# Substitutions in an antibody Fv modelled against bacteriophage protein gp37

The target was bacteriophage protein gp37 from Eubacteriales, possibly a single domain of it.

Target sequence: MLESINIRPYLAQYHDCIEEVTCGGESGEEARICDYAWILNTMMQCVEYNVSFHFKQTGAKFKRGNRIYQIDRKDQLTQAMKAGIDFRAVEK

Starting Fv, numbered sequentially along its heavy (H:) and light (L:) chains: VH: QVQLQESGPGLVKPSQTLSLSCTVSGGSVSDLEGFWSWIRQYPGKGLEWIGYIILRGFPIYNPSLKSRITISQHTSENQFSLKLNSVTVADTAVYYCARNGDGGIFDRGLAIWGQGTMVTVSS VL: QSVLTQPPSASGSPGQSVTISCTGTSSDDDDYDPVSWYQHHPGKAPKLIISEDNKRASGVPDRFSGSKSGNTASLTVSGLQAEDEAEYYCSSDGPNLRTVFGGGTKLTVL

The predicted pose of the binder on its target:
């Protein structure tokens, strides 16, 4: 199980230089599990610092709550798009 | 299985704060995948999304209302709440709490609703 | 600001089909944002009918179908029955984490 990633120190220092944070899972048979909670936590950090966030793909193994889904390669991008959690930074 | 029930005063005076609670049963408000939402409907008009919380209390608010809204998670009571400051007659509405279902990986459709509670703002 | 436009009313006779449109503005709409549809009878809570553009919610009859093309989503109700008389709302989730409801369509069964 992946742990939450804290990128706040980097966002606090470098948010003016960062155009977008992109997240996604690994493809293939040996893909590690991508946890939806960690995707949402990263998105929340980006919103906090007004940095664009893109959920690109689910990867092959995707966890939501207590369920793990096997997602075919052809669906990994379109399923991530259906989550509707992309964020575009508000211009000043 | 998850069930929601709104509670709070039915009458609030102008300029006061409207406070509502939503009690969760058959599940936990701490569920990390829940979009715990507040929606209202003006008399004779359509639905308006107020906001939701995710990830143990991270709020997202309707921009038109965000200066007046607080949505909070109350884990010990298994509730989440809405506070709306500085109300006017325009805030008179039926208020609903709602949650997304579990019908798919990313289903954001609000499958679970409370029955609604009428709040009237009047002197 | 996203805006979802629905016709204010629609009607059909029992057994016929009716399609209700839901159109976003091009400046605020995104082809990948999921659309949901809700049925609302007066005095009751709204009921989810369609999510993820075209996925029927649990217990919803096959005569309800959803589709999306460009910035327009559609709800089709076929084989109209008297109980289908209600208000129908679309919603869009995801543009900057926001949810927007359309203005609603009052469906009358003649």
């Amino acid at each position: 199980m992946l742990e939450s990633i804290n990128i706040r120190p980097y966002l606090a220092q470098y948010h003016d230089c960062i155009e977008e944070v992109t997240c996604g899972g690994e493809s293939g048979e040996e893909a590690r599990i991508c946890d939806y909670a960690w995707i949402l936590n990263t998105m929340m950090q980006c919103v906090e610092y007004n940095v664009s966030f893109h959920f690109k793909q689910t990867g092959a193994k995707f966890k939501r709550g207590n369920r793990i889904y096997q997602i075919d390669r052809k669906d990994q991008l379109t399923q991530a798009m259906k989550a509707g959690i992309d964020f575009r930074a508000v211009e000043k | 299985q998850v069930q929601l029930q709104e509670s709070g005063p039915g009458l609030v005076k102008p300029s006061q704060t409207l406070s509502l609670s939503c009690t969760v049963s058959g599940g936990s408000v701490s569920d990390l995948e829940g979009f715990w939402s507040w929606i209202r409907q003006y008399p004779g008009k359509g639905l308006e999304w107020i906001g939701y919380i995710i990830l143990r209390g991270f709020p997202i608010y309707n921009p038109s209302l965000k200066s007046r809204i607080t949505i909070s998670q109350h884990t010990s009571e298994n509730q989440f709440s809405l506070k709306l400051n500085s109300v006017t007659v325009a805030d008179t509405a039926v208020y609903y709490c709602a949650r997304n279902g579990d019908g798919g990986i990313f289903d954001r459709g609000l499958a679970i609703w409370g029955q609604g509670t009428m709040v009237t703002v009047s002197s | 600001q996203s805006v979802l436009t629905q016709p204010p009313s629609a009607s059909g006779s029992p057994g016929q089909s009716v399609t209700i449109s839901c159109t976003g503005t091009s400046s605020d709409d995104d082809d990948y944002d999921p659309v949901s549809w809700y049925q609302h009878h007066p005095g009751k809570a709204p009921k989810l009918i369609i999510s993820e553009d075209n996925k029927r919610a649990s217990g919803v009859p096959d005569r309800f179908s959803g589709s999306k093309s460009g910035n327009t989503a559609s709800l089709t109700v076929s084989g109209l029955q008297a109980e289908d008389e209600a208000e129908y709302y679309c919603s869009s989730d995801g543009p900057n984490l926001r949810t927007v409801f359309g203005g609603g369509t009052k469906l009358t069964v003649l």

All structures, and all verdicts on whether binding rose, fell or held, were computed rather than measured.

## Step 1. H:F58L and H:I105F

Against the starting design, H:F58L with H:I105F was predicted to lose on binding. H:F58 in CDR-H2 had rested on the target's M44 (unprefixed residues belong to the target). H:I105 in CDR-H3 had packed against F62, Y69 and I71 and made a backbone hydrogen bond to R64. The variant could not be placed reliably, so it was unclear whether the smaller leucine or the bulkier phenylalanine was responsible.

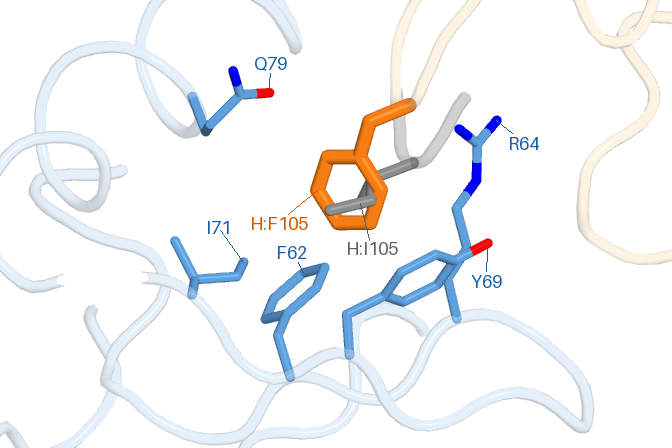
H:I105F beside F62, R64, Y69, I71 and Q79, with the old side chain gray, the new one orange and target residues blue. Throughout, dashed lines are the polar contacts of just the one model drawn; some don't hold up in repeat predictions, and the text doesn't count them.

## Step 2. H:F58V and H:G104Y

Once H:F58V and H:G104Y were made, the binder was predicted to grip the target far more loosely than the starting design. No dependable model of the complex emerged. Valine may have been too short to reach M44. H:G104 had made a backbone hydrogen bond to R64, and tyrosine may have restricted a CDR-H3 conformation that glycine allowed.

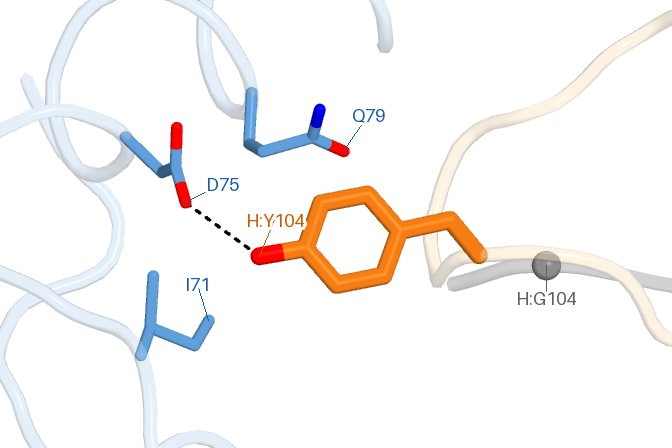
H:G104Y with target residues I71, D75 and Q79.

## Step 3. H:L32Y and H:F58M

H:L32Y with H:F58M was expected to leave the complex about as strong as before. In CDR-H1, H:L32 had only grazed A37 and L40, whereas tyrosine packed against A37. Methionine took over the contact with M44, suggesting that a flexible nonpolar chain could stand in for the ring. Nearby, H:L55 lost its contact with N41. The starting design remained the best so far.

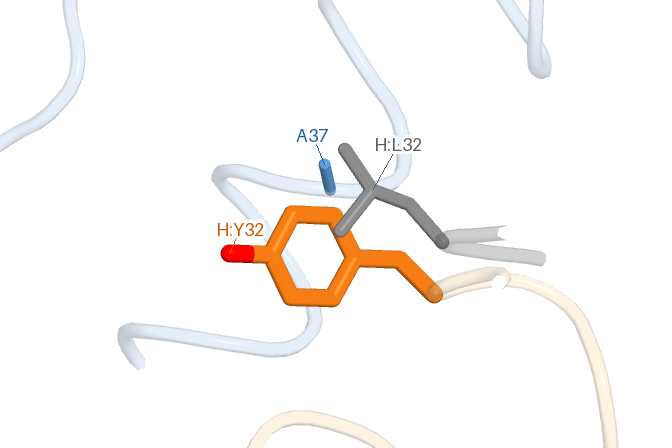
H:L32Y next to the target's A37.

## Step 4. H:I54Y and H:D107Q

Against the starting design, H:I54Y with H:D107Q was predicted to lose on binding. Both original residues were marginal contacts, H:I54 in CDR-H2 brushing M43 and H:D107 in CDR-H3 brushing R64. The variant's placement was uncertain. Added bulk beside the target helix or the loss of a negative charge near R64 could have mattered, but the contacts did not settle it.

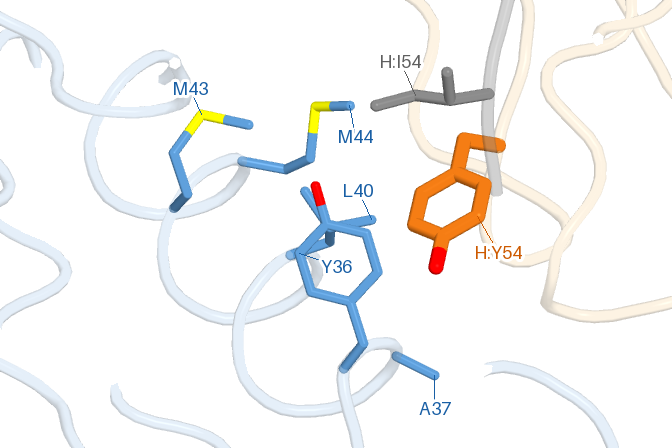
H:I54Y with target residues Y36, A37, L40, M43 and M44.

## Step 5. H:D102Y and H:R108S

With H:D102Y and H:R108S in CDR-H3, the predicted grip was looser than that of the starting design. H:D102 had lightly touched R67, while H:R108 had hydrogen-bonded to the backbone of A83 and G84. Arginine is well suited to the exposed carbonyls at the end of a helix, which serine might not reach. This remained conjecture, since the variant gave no trustworthy structure.

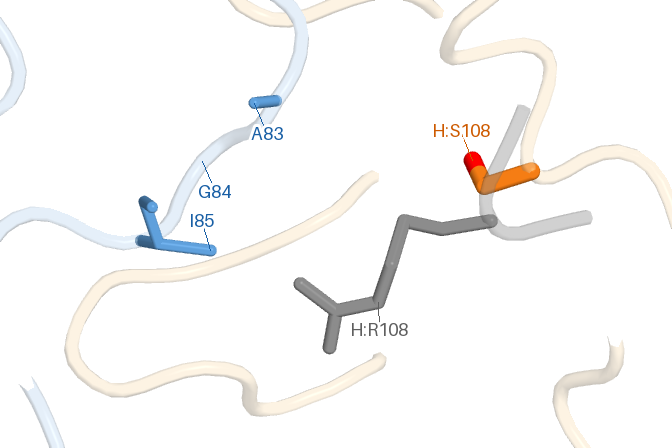
H:R108S beside the target's A83, G84 and I85.

## Step 6. L:D93S and L:L97M

L:D93S and L:L97M, both in CDR-L3, were expected to strengthen the complex. L:D93 had skimmed G84, and serine made no lasting target contact. Methionine kept the leucine's packing on M43 and I85 and also reached F87. Elsewhere, H:F58 gained M43 and L:Y32 gained T78.

Removing a charge from the edge of the interface may have eased the cost of shedding water, or methionine may have fitted the nonpolar patch better. Both substitutions were carried forward as the best design so far.

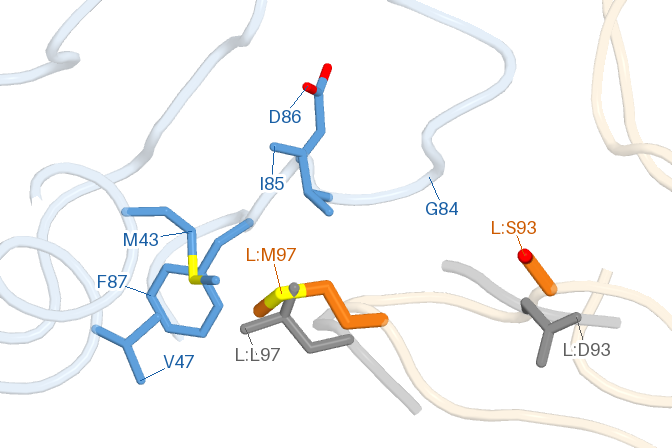
L:L97M and L:D93S with target residues M43, V47 and G84 to F87.

## Step 7. H:L32S and H:F106T

Against the best design so far, H:L32S with H:F106T came out ahead in predicted binding. H:F106 in CDR-H3 had packed among Y36, F55, T58, F62, Q79, K82 and A83. Threonine retained Y36, F62 and A83 and hydrogen-bonded to both the side chain and backbone of Q79. Its methyl and hydroxyl groups plausibly suited this partly polar pocket. H:S32, like the leucine, stayed at the margin.

H:E33 gained a salt bridge to R64 and contact with L40, but lost a backbone bond to R64 and approached the like-charged D35. H:F58 lost M43, and H:R108 its bond to A83. Neither substitution could be credited alone, and both were kept.

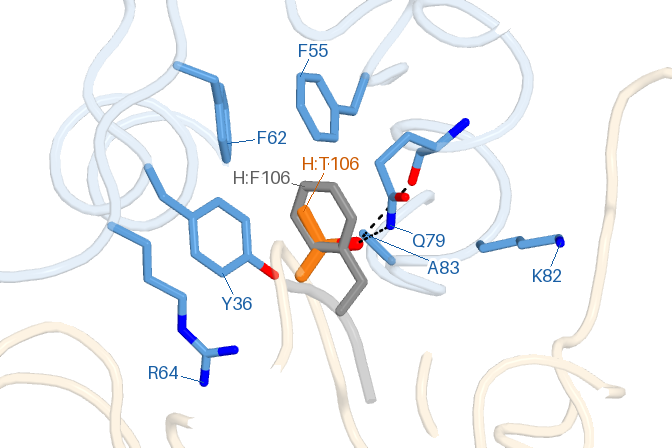
H:F106T among the target's Y36, F55, F62, R64, Q79, K82 and A83.

## Step 8. H:F58Y and H:N100G

Once H:F58Y and H:N100G were made, the binder was predicted to hold the target far more loosely than the step 7 design. H:F58 had by then spanned M44, V47 and E48, but tyrosine touched only M44. Glycine gave up the faint contact of H:N100 with R64. The binder shifted, and H:E33 lost its salt bridge. The added hydroxyl may have fitted poorly against the helix, or glycine may have loosened CDR-H3.

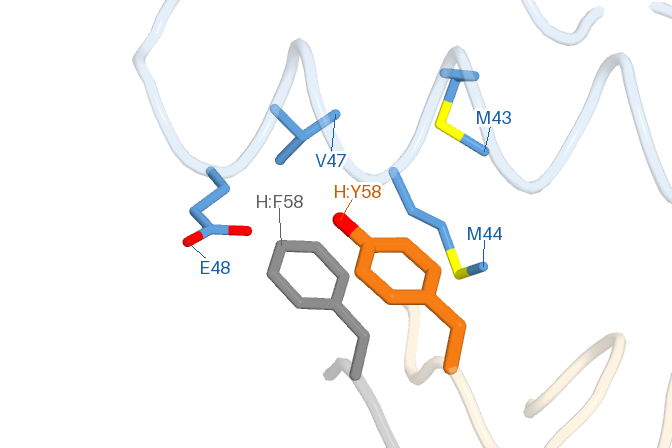
H:F58Y with target residues M43, M44, V47 and E48.

## Step 9. L:Y32D and L:E52P

L:Y32D with L:E52P was expected to weaken the complex. L:Y32 in CDR-L1 had covered M81 and K82, whereas aspartate touched only M81. In CDR-L2, proline kept the packing of L:E52 on K82 but could not replace its hydrogen bond to Q79. H:T106 also lost its bond to the Q79 side chain. A new salt bridge from L:D53 to K82 apparently did not compensate.

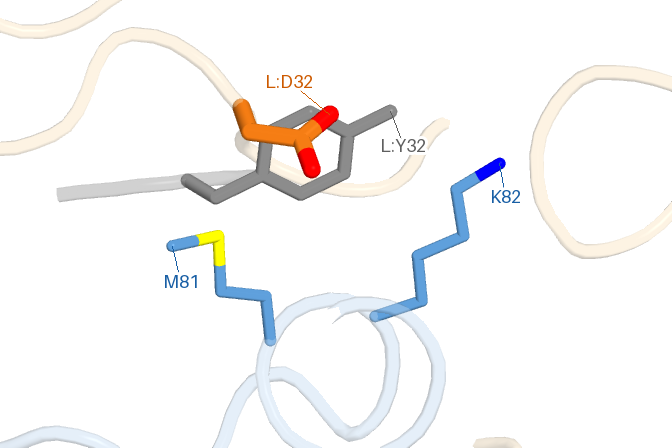
L:Y32D beside the target's M81 and K82.

## Step 10. H:R108N and L:M97W

Against the step 7 design, H:R108N with L:M97W fell behind in predicted binding. Asparagine exchanged the arginine's hydrogen bond to G84 for bonds to Y36, R64 and the A83 backbone. Tryptophan kept M43 and I85, traded F87 for L40, and bonded to the backbone of I85 and D86. However, H:E33 lost its R64 salt bridge and its contacts with L40 and G65. Local gains may thus have come at the expense of fit elsewhere.

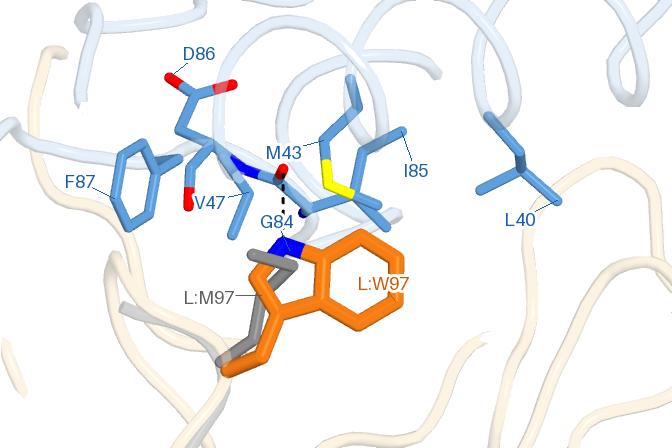
L:M97W with target residues L40, M43, V47 and G84 to F87.

## Step 11. H:T106E and L:N96Y

With H:T106E and L:N96Y, the computed grip was far looser than that of the best design so far, and no convincing complex was obtained. Glutamate would have brought a charge into the largely aromatic pocket where threonine bonded to Q79. L:N96 in CDR-L3 had packed on F87 and hydrogen-bonded to the R88 backbone, an arrangement the larger tyrosine was unlikely to reproduce.

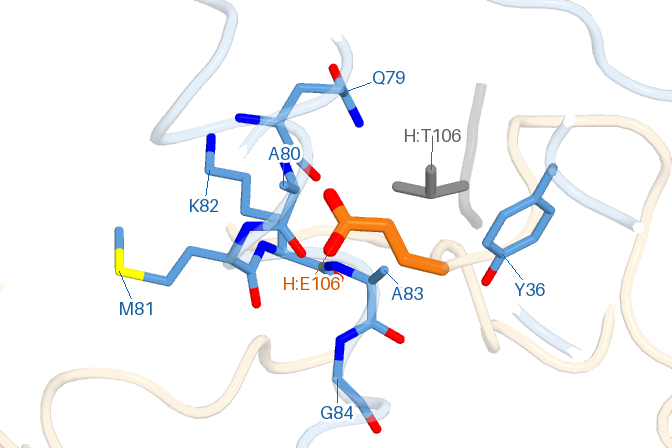
H:T106E, laid onto the earlier design's pose, with the target's Y36 and Q79 to G84.

## Step 12. H:I105F and L:Y32H

H:I105F with L:Y32H was expected to weaken the complex greatly. Phenylalanine kept the isoleucine's partners, F62, Y69, I71 and Q79, and added a backbone bond to R64. Histidine retained M81 but, like aspartate earlier, lost K82. H:F58 also lost E48, and L:M97 lost F87. These modest changes did not explain so large a drop, although H:I105F had also accompanied a predicted loss in step 1.

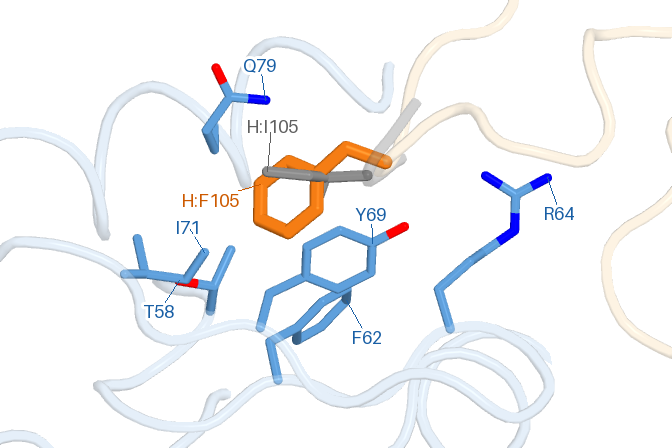
H:I105F with target residues T58, F62, R64, Y69, I71 and Q79.

## Step 13. L:N54R and L:N96F

Against the best design so far, L:N54R with L:N96F was predicted to lose heavily on binding. The variant had no reliable placement. L:N54 in CDR-L2 had just touched K82, so arginine may have introduced repulsion. Phenylalanine lacked the amide with which L:N96 could bond to the R88 backbone.

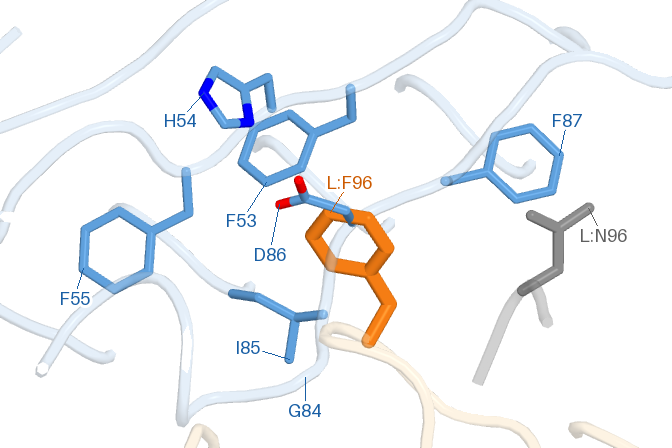
L:N96F, laid onto the earlier design's pose, with the target's F53 to F55 and G84 to F87.

## Step 14. L:N96F and L:M97L

Once L:N96F and L:M97L were made, the predicted grip was far looser than that of the step 7 design, again without a dependable structure. Leucine had already packed on M43 and I85 in the starting design, making phenylalanine the likelier cause. Every aromatic replacement of L:N96 had accompanied a large predicted loss, suggesting that the site needed a compact hydrogen-bonding group.

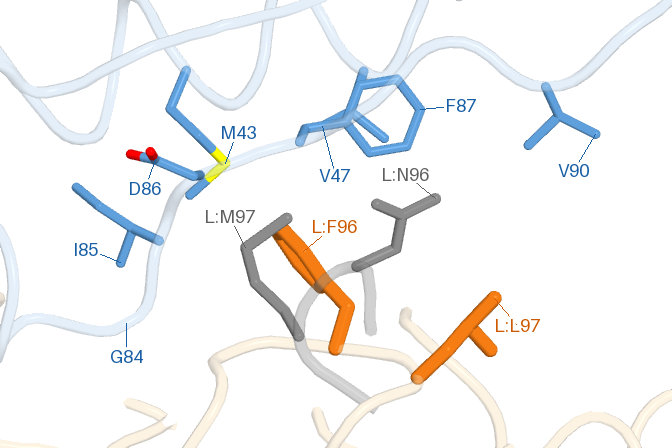
L:N96F and L:M97L, laid onto the earlier design's pose, with the target's M43, V47, G84 to F87 and V90.

## Step 15. H:E33D and L:M97L

H:E33D with L:M97L was expected to strengthen the complex. In CDR-H1, aspartate preserved the packing and salt bridge with R64 while withdrawing from the like-charged D35, though it gave up L40 and the G65 backbone. Leucine matched methionine's contacts with M43, I85 and F87, and H:L55 regained N41. Keeping the attraction while shedding the repulsion was a plausible explanation, although H:E33D was not tested alone. The pair became the best design so far.

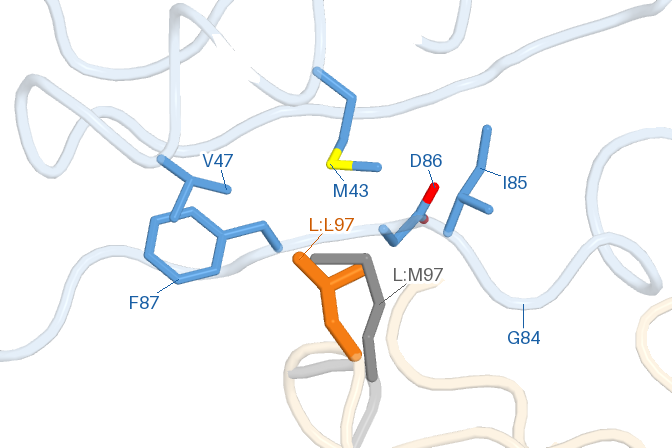
L:M97L with target residues M43, V47 and G84 to F87.

## Step 16. H:F58L and H:D102F

Against the step 15 design, H:F58L with H:D102F roughly tied in predicted binding. Leucine only skimmed M44 and E48, where phenylalanine had packed on both and on V47. H:D102 had been marginally in touch with R64 and R67, and H:F102 brushed R64 alone. New packing of H:I54 on L40 and M44, and of H:D33 on Y36, may have offset the lost ring. Neither substitution was kept.

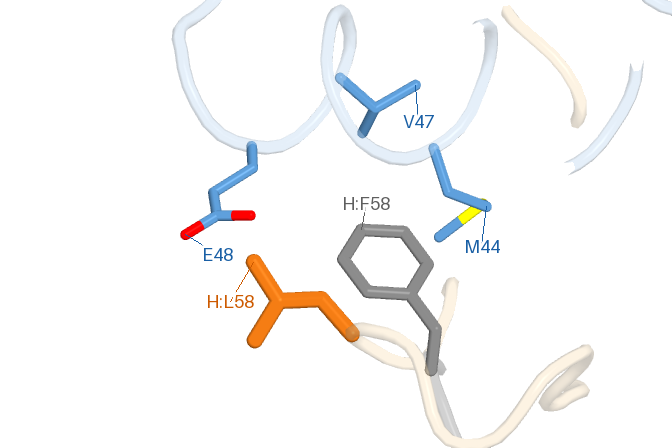
H:F58L beside the target's M44, V47 and E48.

## Step 17. H:I54V and H:D102F

With H:I54V and H:D102F, the binder was predicted to grip more loosely than the best design so far. Valine packed on M44, whereas isoleucine had only grazed M43. H:F102 again merely brushed R64, and H:D33 gained Y36. The contacts did not account for the decline. Since H:D102F had been part of the preceding tie, suspicion fell tentatively on H:I54V.

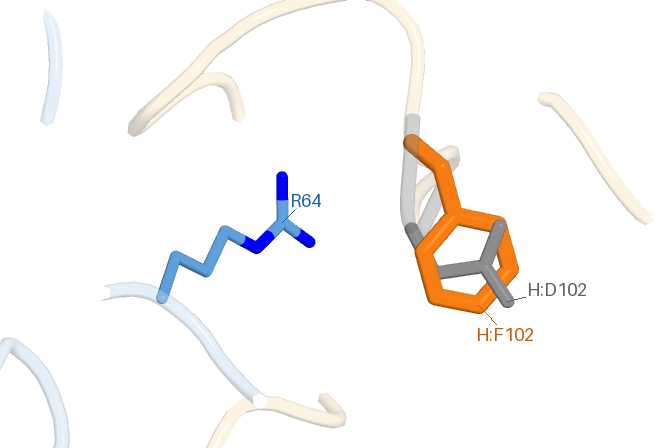
H:D102F next to the target's R64.

## Step 18. H:G103E and L:S93P

H:G103E with L:S93P was expected to leave binding about unchanged. H:G103 in CDR-H3 had lightly touched R67 and Y69. Glutamate made a backbone hydrogen bond to R67 but no salt bridge. Proline packed on G84, which serine had only skimmed, while L:N96 lost its packing on R88. These small changes may have cancelled, and neither substitution was kept.

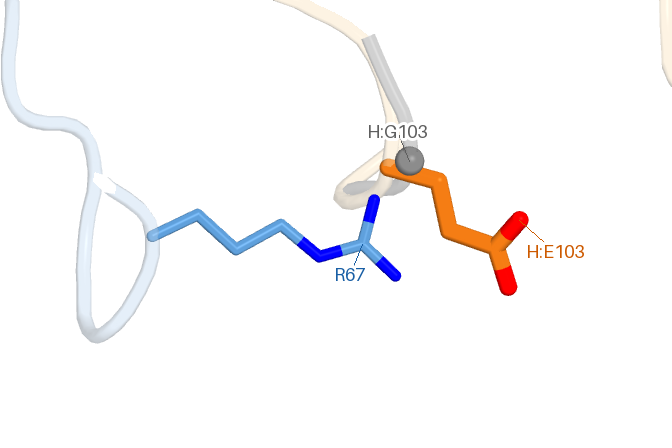
H:G103E beside the target's R67.

## The final design and what the predictions favor

The best design overall came from step 15 and carried H:L32S, H:E33D, H:F106T and L:D93S, with L:L97 restored. It was predicted to bind far better than the starting design, and its modelled interface was moderately confident.

Final sequence: VH: QVQLQESGPGLVKPSQTLSLSCTVSGGSVSDSDGFWSWIRQYPGKGLEWIGYIILRGFPIYNPSLKSRITISQHTSENQFSLKLNSVTVADTAVYYCARNGDGGITDRGLAIWGQGTMVTVSS VL: QSVLTQPPSASGSPGQSVTISCTGTSSDDDDYDPVSWYQHHPGKAPKLIISEDNKRASGVPDRFSGSKSGNTASLTVSGLQAEDEAEYYCSSSGPNLRTVFGGGTKLTVL

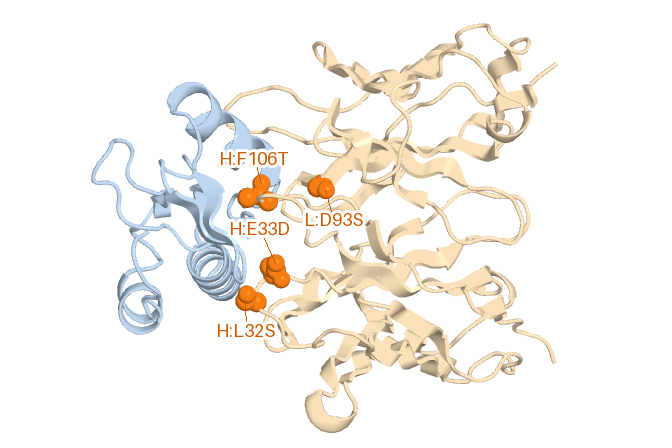
The whole final complex, with the target pale blue, the binder pale orange and side chains that differ from the start as orange spheres.

Because substitutions came in pairs, individual preferences remained inferences. At the center, the predictions favored isoleucine at H:105 against F62, Y69 and I71, and a small hydroxyl-bearing residue at H:106 that could bond to Q79 while packing on Y36, F62 and A83. R64 was best met by a short acid at H:33 that stayed clear of D35, together with backbone bonds from H:G101 and H:G104.

The helix from L40 to E48 favored nonpolar partners in H:F35, H:L55 and H:F58, although methionine and leucine at H:58 each appeared in a tie. Leucine or methionine at L:97 suited M43, I85 and F87. Along Q79 to R88, the models favored L:E52 at Q79, L:Y32 over M81 and K82, H:R108 at the G84 backbone, an uncharged L:93, and L:N96 and L:D31 at the backbone and side chain of R88, respectively.

The predictions argued most consistently against aromatic rings at L:96. They also disfavored designs with rings at H:104 or H:105, a charge at H:106, valine or tyrosine at H:54 or H:58, or shorter side chains at H:108 and L:32.